Interviewer: The target is a PPOX class F420-dependent oxidoreductase, and the binder is a nanobody.

The target sequence is: MESIPEAFRDLFERETFANFATLMPGGTPQVTPVWIDRDDEGHLLVNTARGRRKTKNVERDPKVGVCVMDPDDPYRYVSVRGEVVEVTEDGAVEHIDELARRYMDVEEYPNHGEEAGPRVIVRIRPDRVVTSGE

The starting binder is: QVQLQESGGGLVQPGGSLRLSCAASGFTLGNYYMSWVRQAPGEGREWVSSILWSDGNTWYADSVKGRFTIARDNVKNTLYLLMDSLKSDDTAVYYCAKSDPDELDLEGAYWGQGTQVTVSS

In silico complex, binder last:
Amino acid sequence: MESIPEAFRDLFERETFANFATLMPGGTPQVTPVWIDRDDEGHLLVNTARGRRKTKNVERDPKVGVCVMDPDDPYRYVSVRGEVVEVTEDGAVEHIDELARRYMDVEEYPNHGEEAGPRVIVRIRPDRVVTSGE
Amino acid sequence: QVQLQESGGGLVQPGGSLRLSCAASGFTLGNYYMSWVRQAPGEGREWVSSILWSDGNTWYADSVKGRFTIARDNVKNTLYLLMDSLKSDDTAVYYCAKSDPDELDLEGAYWGQGTQVTVSS
Repeated sequence: MESIPEAFRDLFERETFANFATLMPGGTPQVTPVWIDRDDEGHLLVNTARGRRKTKNVERDPKVGVCVMDPDDPYRYVSVRGEVVEVTEDGAVEHIDELARRYMDVEEYPNHGEEAGPRVIVRIRPDRVVTSGE
Repeated sequence: QVQLQESGGGLVQPGGSLRLSCAASGFTLGNYYMSWVRQAPGEGREWVSSILWSDGNTWYADSVKGRFTIARDNVKNTLYLLMDSLKSDDTAVYYCAKSDPDELDLEGAYWGQGTQVTVSS
């Protein structure tokens, strides 16, 4: 498990969108923008819902990629190759509320109960971390 | 139950105008991105315009800037696309789409059934 360098942790504390790559049946990558977070142990966190394609993909094949690019400097980024180690409903509703405060400037996620399936946290172990810029 | 119903399509000459409507029901509109997406025969789906319903911020594809206007009516729960200066390249089925705030790509959106716009000389 590799760690995100301290100099790049700001990208996970702002409203930075990440590009999240997961594997389709048959191995073709799907890449989508997501809200991104990290835990105190250095895992990356993606909050999603069951029934979404990215969720189905990681439940079948845990290999993932994440790229978090500075929106003010496209040459400054963190690139992660990793593996999903947990997909859990535990704490997922509270977690999307925290993300909604960061990304939408609201007290809680506004659409609870309107998703196709339950909220989940996808916990990703970074296996390789590459940074660019300062 | 979520429902999106597009209407207002039709046959129009180049340079003409149309107003598309998307009546929305079965969900709280406030914090969704609502979008217009079009699909020409044999083509992929092309994003046209979006609005964040809560604050009214709008975005447009370069191909339609200055010609198309996305608008909302909170009273009627209706999304509009006002299309001016129509060209033959605008011929497509136009869909409205509802996206969760945390999922910005169109693949995960809820889609209406579409309305046909034909711009014909």

Where do they meet?

Designer: The site on the target includes the hydrophobic F17, P33, W35 and M104, the basic R52, K54 and R119, and a loop stretch from Y109 to E115. Numbering runs sequentially along each chain, with no antibody scheme. All structures and binding effects here are predicted from computer-generated interfaces, not measured.

Interviewer: Could D102S+L104Q, in CDR3, cost the binder some of its grip?

Designer: Yes, the predicted grip loosens. Binder D102 formed salt bridges with target R52 and R119, while L104 rested against target F17 and P33. The candidate cannot be placed reliably, so lost charge pairing and poorer hydrophobic packing are only plausible causes.

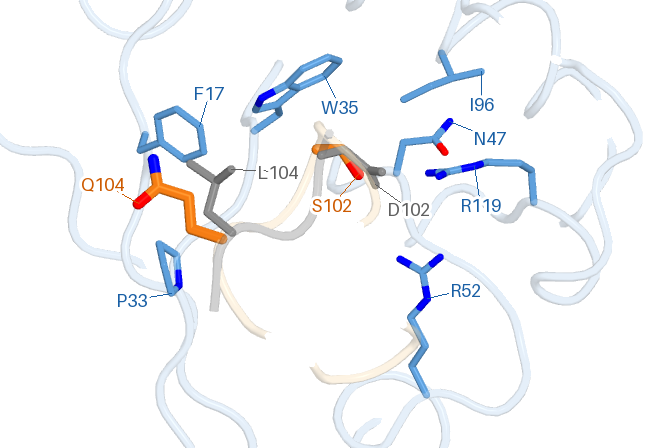
D102S+L104Q near target F17, P33, R52 and R119, with old side chains gray, new ones orange and target residues blue. In every panel, a dashed line is a polar contact in that particular model; the text goes by what most predictions agree on, which may be fewer bonds.

Interviewer: In your view, does T28N+N31Q+E107H make the binder stick better?

Designer: No, predicted binding is much worse. In CDR1, N31 lay against target P110 and T28 grazed target E114; in CDR3, E107 just reached target Q30. With no dependable new pose, the contacts don't explain the drop.

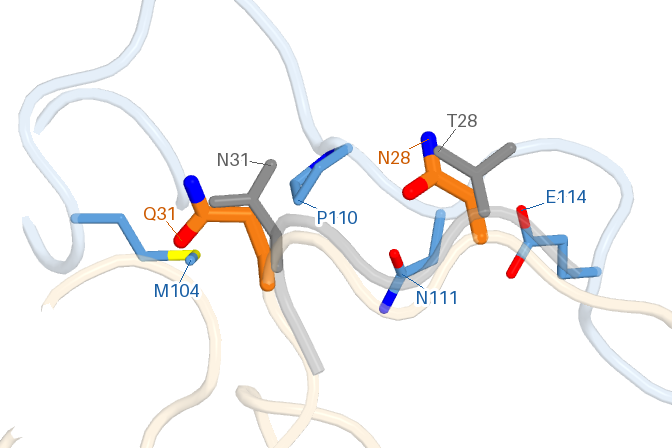
N31Q and T28N beside target P110, N111 and E114.

Interviewer: True or false: W53Y, in CDR2, makes this a weaker binder.

Designer: False, it is predicted to be stronger and becomes the current lead. The tryptophan had no stable contact, whereas tyrosine sits against target M104. Binder P101 and D102 also gain backbone hydrogen bonds to target W35, so the smaller ring may let CDR3 settle better.

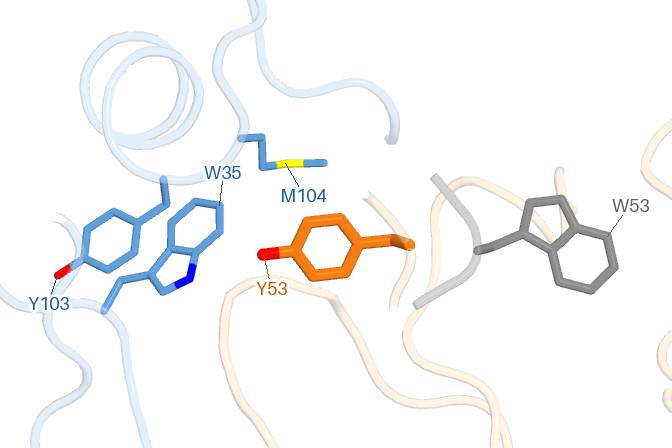
W53Y in overlay, with target W35, Y103 and M104.

Interviewer: Does D100S+E103D, in CDR3, disrupt association with the target?

Designer: No, modelled association is greatly promoted, and both edits join the current lead. S100 replaces a salt bridge to target R52 with hydrogen bonds to target R52 and E115. The shorter D103 gives up bridges to target R52 and K54 and hydrogen-bonds to target T32. Binder D105 loses its K54 bridge too, but binder Y53 and S54 gain hydrogen bonds to target W35 and the M104 backbone, respectively. Removing an acid near target E115 may help, though neither edit is tested alone.

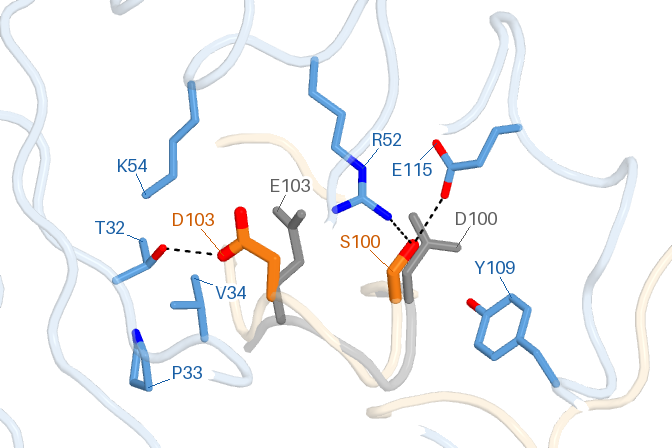
D100S+E103D among target T32, V34, R52, K54 and E115.

Interviewer: If the binder carried P101W+D102F+D103Y, would binding get stronger?

Designer: No, it is expected to weaken sharply. These CDR3 residues held target W35 through backbone hydrogen bonds, bridged to target R52 and R119, and bonded to target T32. No trustworthy pose emerges; three aromatic rings probably crowd the site while removing useful charge.

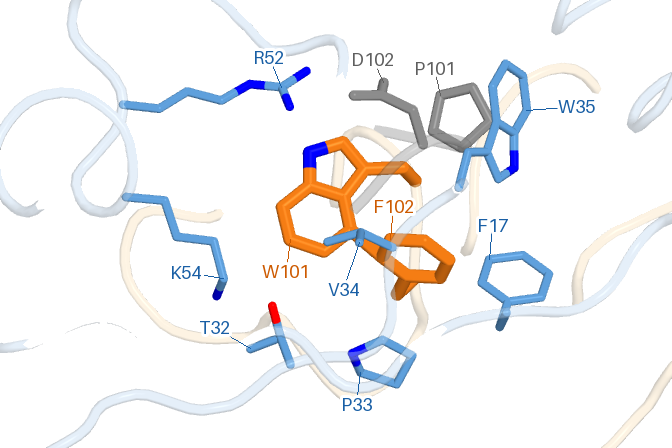
D102F and P101W in overlay, with target F17, W35 and R52.

Interviewer: Could D102M+D103I loosen the binder's hold?

Designer: Yes, the computed hold is far looser, and the candidate's placement is uncertain. Neither side chain can reproduce D102's salt bridges to the target arginines or D103's hydrogen bond to target T32. This suggests that hydrophobic replacements suit this spot poorly even without rings.

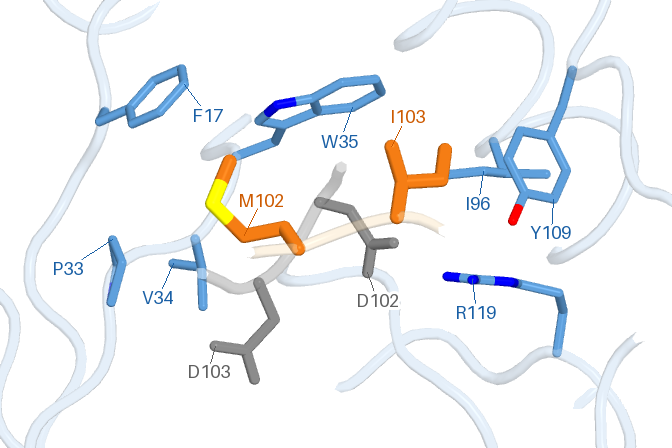
D102M+D103I near target V34, W35 and R119.

Interviewer: Would you say N31D, in CDR1, helps the binder stick?

Designer: No, it makes predicted binding worse. The aspartate still lies against target P110 but loses the asparagine's hydrogen bonding to target N111, and binder Y53 stops packing against target W35. New links from binder Y32 to target N111 and binder K98 to target E114 apparently don't compensate.

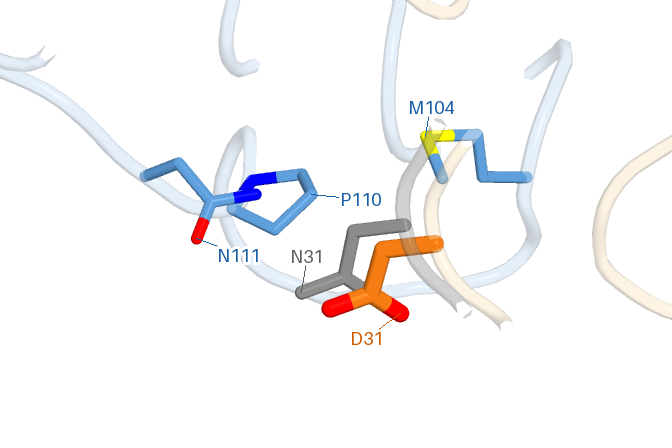
N31D beside target M104, P110 and N111.

Interviewer: True or false: N31F+L104E weakens the binder.

Designer: True, the prediction is much weaker, with no reliable pose. Binder N31 bonded to target N111, and L104 covered target F17 and P33 while pairing backbones with P33. Putting a charge on that hydrophobic patch is probably costly, though the phenylalanine may contribute.

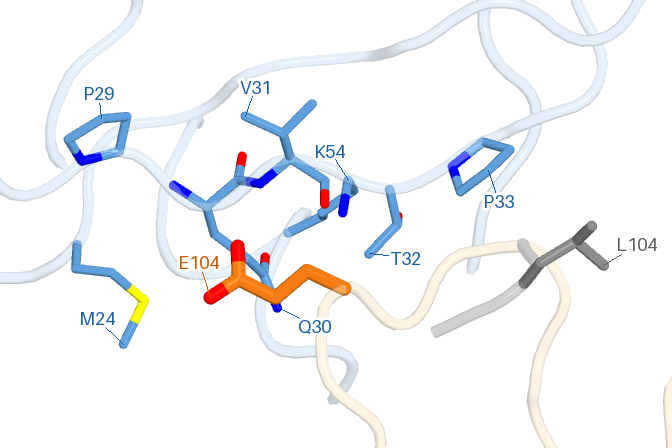
L104E in overlay, with target Q30, T32, P33 and K54.

Interviewer: Does T28N+Y33V+G108E disrupt the association?

Designer: No, association is predicted to improve, and the current lead takes all three edits. CDR1 positions 28 and 33 make no lasting contact before or after. In CDR3, E108 reaches where glycine did not, lying along target R52 and hydrogen-bonding to the target R53 backbone. Binder D103 trades target T32 and V34 for a salt bridge to R52, and binder S100 gains a bond to target Y109. E108 looks the likeliest contributor, but no candidate isolates it.

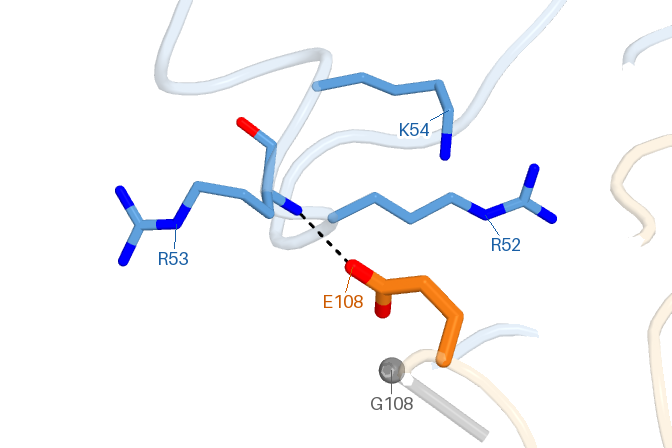
G108E beside target R52, R53 and K54.

Interviewer: With P101E in CDR3, would binding get stronger?

Designer: No, it would weaken greatly in the model. The proline nestles among target W35, M104 and Y109. The glutamate candidate has no convincing placement; presumably a flexible, charged residue both mismatches that pocket and removes a constraint on the loop.

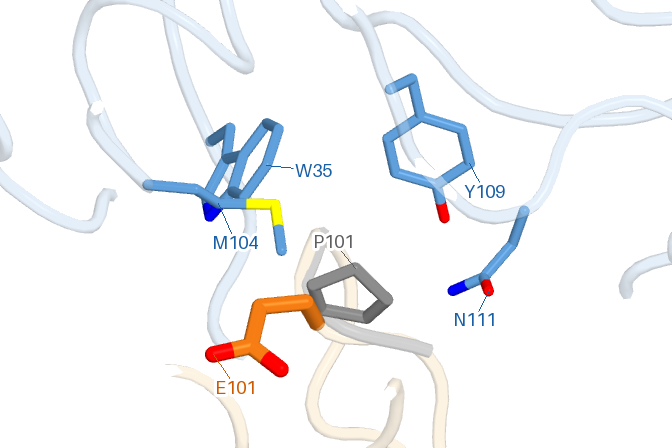
P101E among target W35, M104 and Y109.

Interviewer: Could G30R+N31D, in CDR1, cost some grip?

Designer: Yes, the modelled grip loosens. Position 30 has no persistent contact either way, and D31 keeps the packing against target P110 and the backbone bond to target N111. The contacts don't explain this, although N31D was also unfavorable alone.

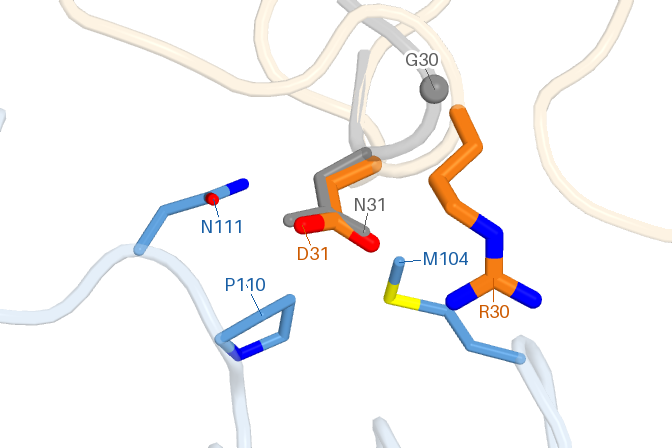
G30R+N31D near target M104, P110 and N111.

Interviewer: What is your view of Y53K+D103R+L104V: does it stick better?

Designer: No, computed binding is far worse, and the pose is unresolved. Binder Y53 engaged target W35 and M104, D103 paired with target R52 and K54, and L104 covered target F17 and P33. Arginine would likely repel those basic residues, but any of the edits could matter.

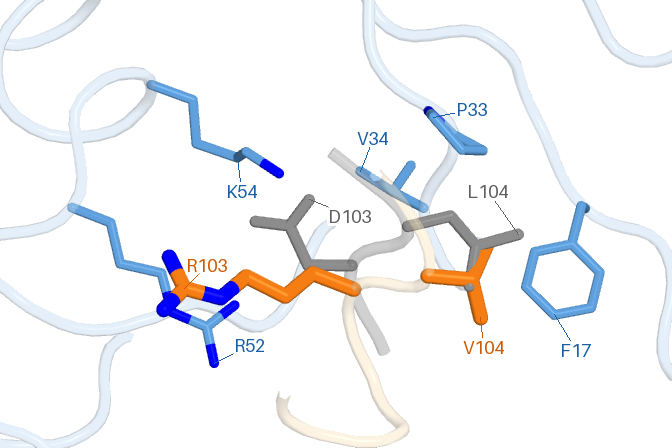
D103R and L104V near target F17, P33, R52 and K54.

Interviewer: True or false: the reversion Y53W gives a weaker binder.

Designer: True, it is predicted to be weaker. Tryptophan touches target M104 but lacks tyrosine's hydrogen bond and packing with target W35. Binder S54 also loses its bond to the M104 backbone, and binder D105 its bridge to target K54. The smaller, hydroxyl-bearing ring seems to fit better.

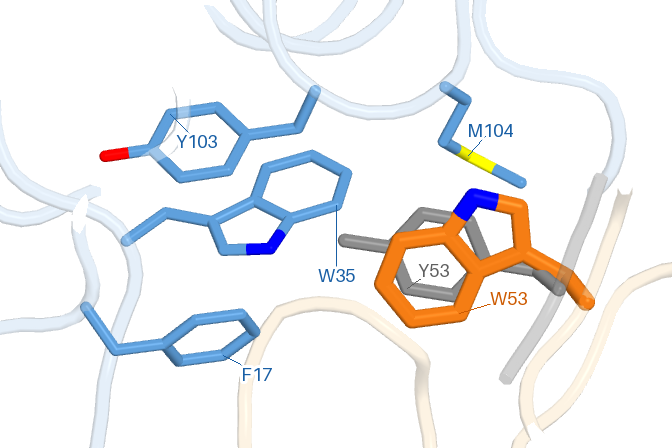
Y53W beside target F17, W35, Y103 and M104.

Interviewer: Does F27I+D102F+D105Q disrupt association?

Designer: Yes, severely, according to the prediction. Binder F27 only brushed target E114, but D102 bridged to target R52 and R119, and D105 to target K54. No pose is secure, so I can only infer that removing both acids leaves the basic patch short of partners.

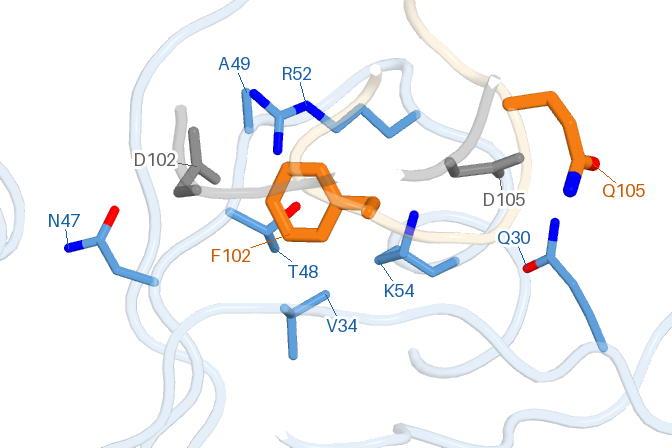
D102F and D105Q in overlay, with target V34, R52 and K54.

Interviewer: If CDR2 carried Y53A+S54F, would binding strengthen?

Designer: No, it is expected to weaken a great deal. F54 finds packing against target M104, V106 and P110 but forfeits serine's bond to the M104 backbone, while A53 leaves target W35 and scarcely reaches M104. Several CDR3 contacts disappear too. The added hydrophobic contact seemingly cannot replace those specific interactions.

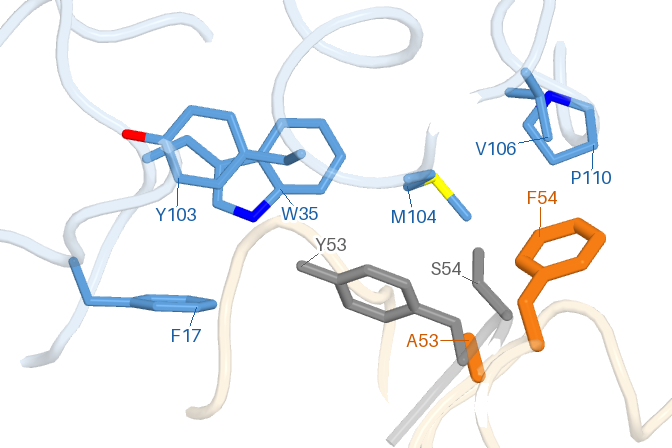
Y53A+S54F near target W35, M104, V106 and P110.

Interviewer: Could Y32N, in CDR1, cost the binder grip?

Designer: Yes, the predicted loss is large. Tyrosine lay against target N111 and hydrogen-bonded to target E114; the shorter asparagine bonds only to N111. Binder S100 also loses its bonds to target R52 and Y109, although binder K98 and D102 gain contacts. The ring may supply both reach and support for CDR3.

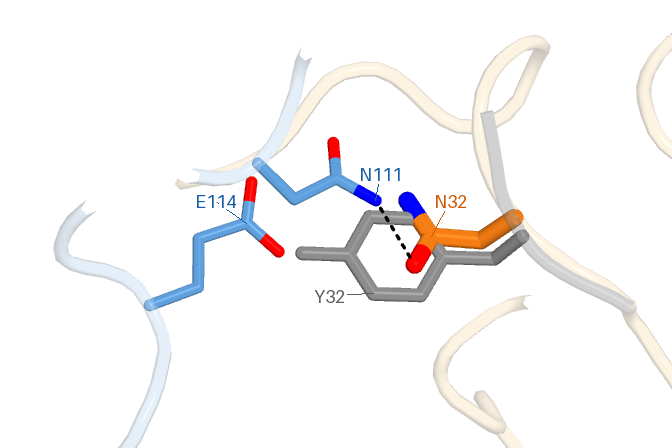
Y32N beside target N111 and E114.

Interviewer: Do you think Y53I+P101W makes the binder stick better?

Designer: No, modelled binding is much worse. I53 loses the tyrosine's contacts with target W35 and M104. W101 keeps both of those partners but exchanges target Y109 for P110, and hydrogen bonds from binder S54 and S100 are lost. Either edit could be responsible.

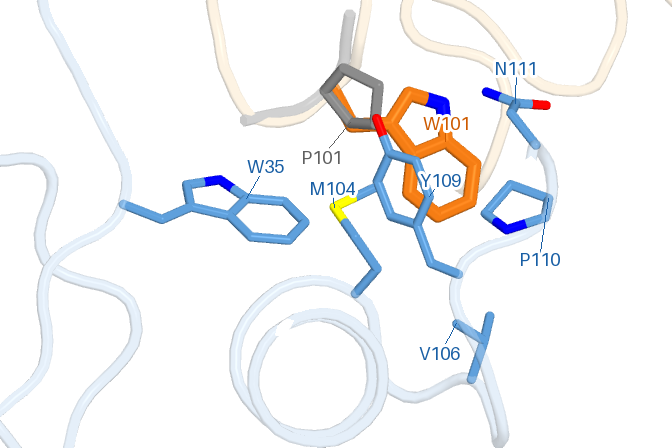
P101W among target W35, M104, Y109 and P110.

Interviewer: Which design comes out best overall?

Designer: The one carrying T28N+Y33V+W53Y+D100S+E103D+G108E. It is predicted to bind far better than the start, with a confidently modelled interface.

Its sequence is: QVQLQESGGGLVQPGGSLRLSCAASGFNLGNYVMSWVRQAPGEGREWVSSILYSDGNTWYADSVKGRFTIARDNVKNTLYLLMDSLKSDDTAVYYCAKSSPDDLDLEEAYWGQGTQVTVSS

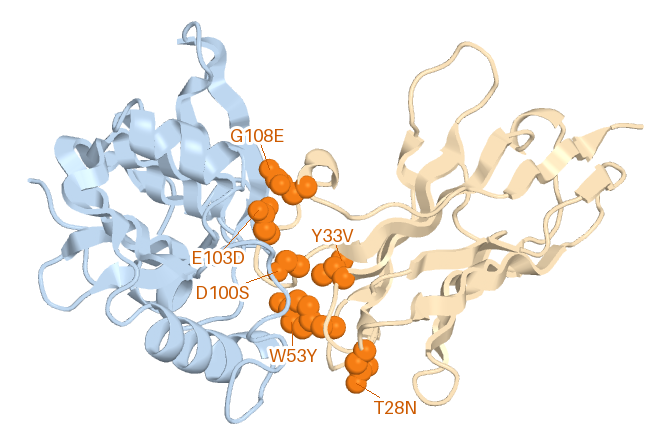
The whole final complex, with the target pale blue, the binder pale orange and side chains that differ from the start as orange spheres.

Interviewer: So what does this target want from a binder?

Designer: The predictions favor a CDR3 with acids at 102, 103, 105 and 108, facing the target's basic R52, K54 and R119. Placement seems to matter more than total charge, since the favored design has a neutral serine at 100. They also favor binder P101 among target W35, M104 and Y109, and binder L104 over target F17 and P33, with backbone hydrogen bonds fastening the loop to W35 and P33.

Around that core, they favor tyrosine at binder 53 for target W35 and M104, serine at 54 for the M104 backbone, and binder N31 and Y32 for target P110, N111 and E114. They disfavor an acid at binder 31 or 101, asparagine at 32 and tryptophan at 53. On the less direct evidence of combined edits, they also argue against stripping the acids from binder 102, 103 and 105, making 104 polar, or loading CDR3 with large rings.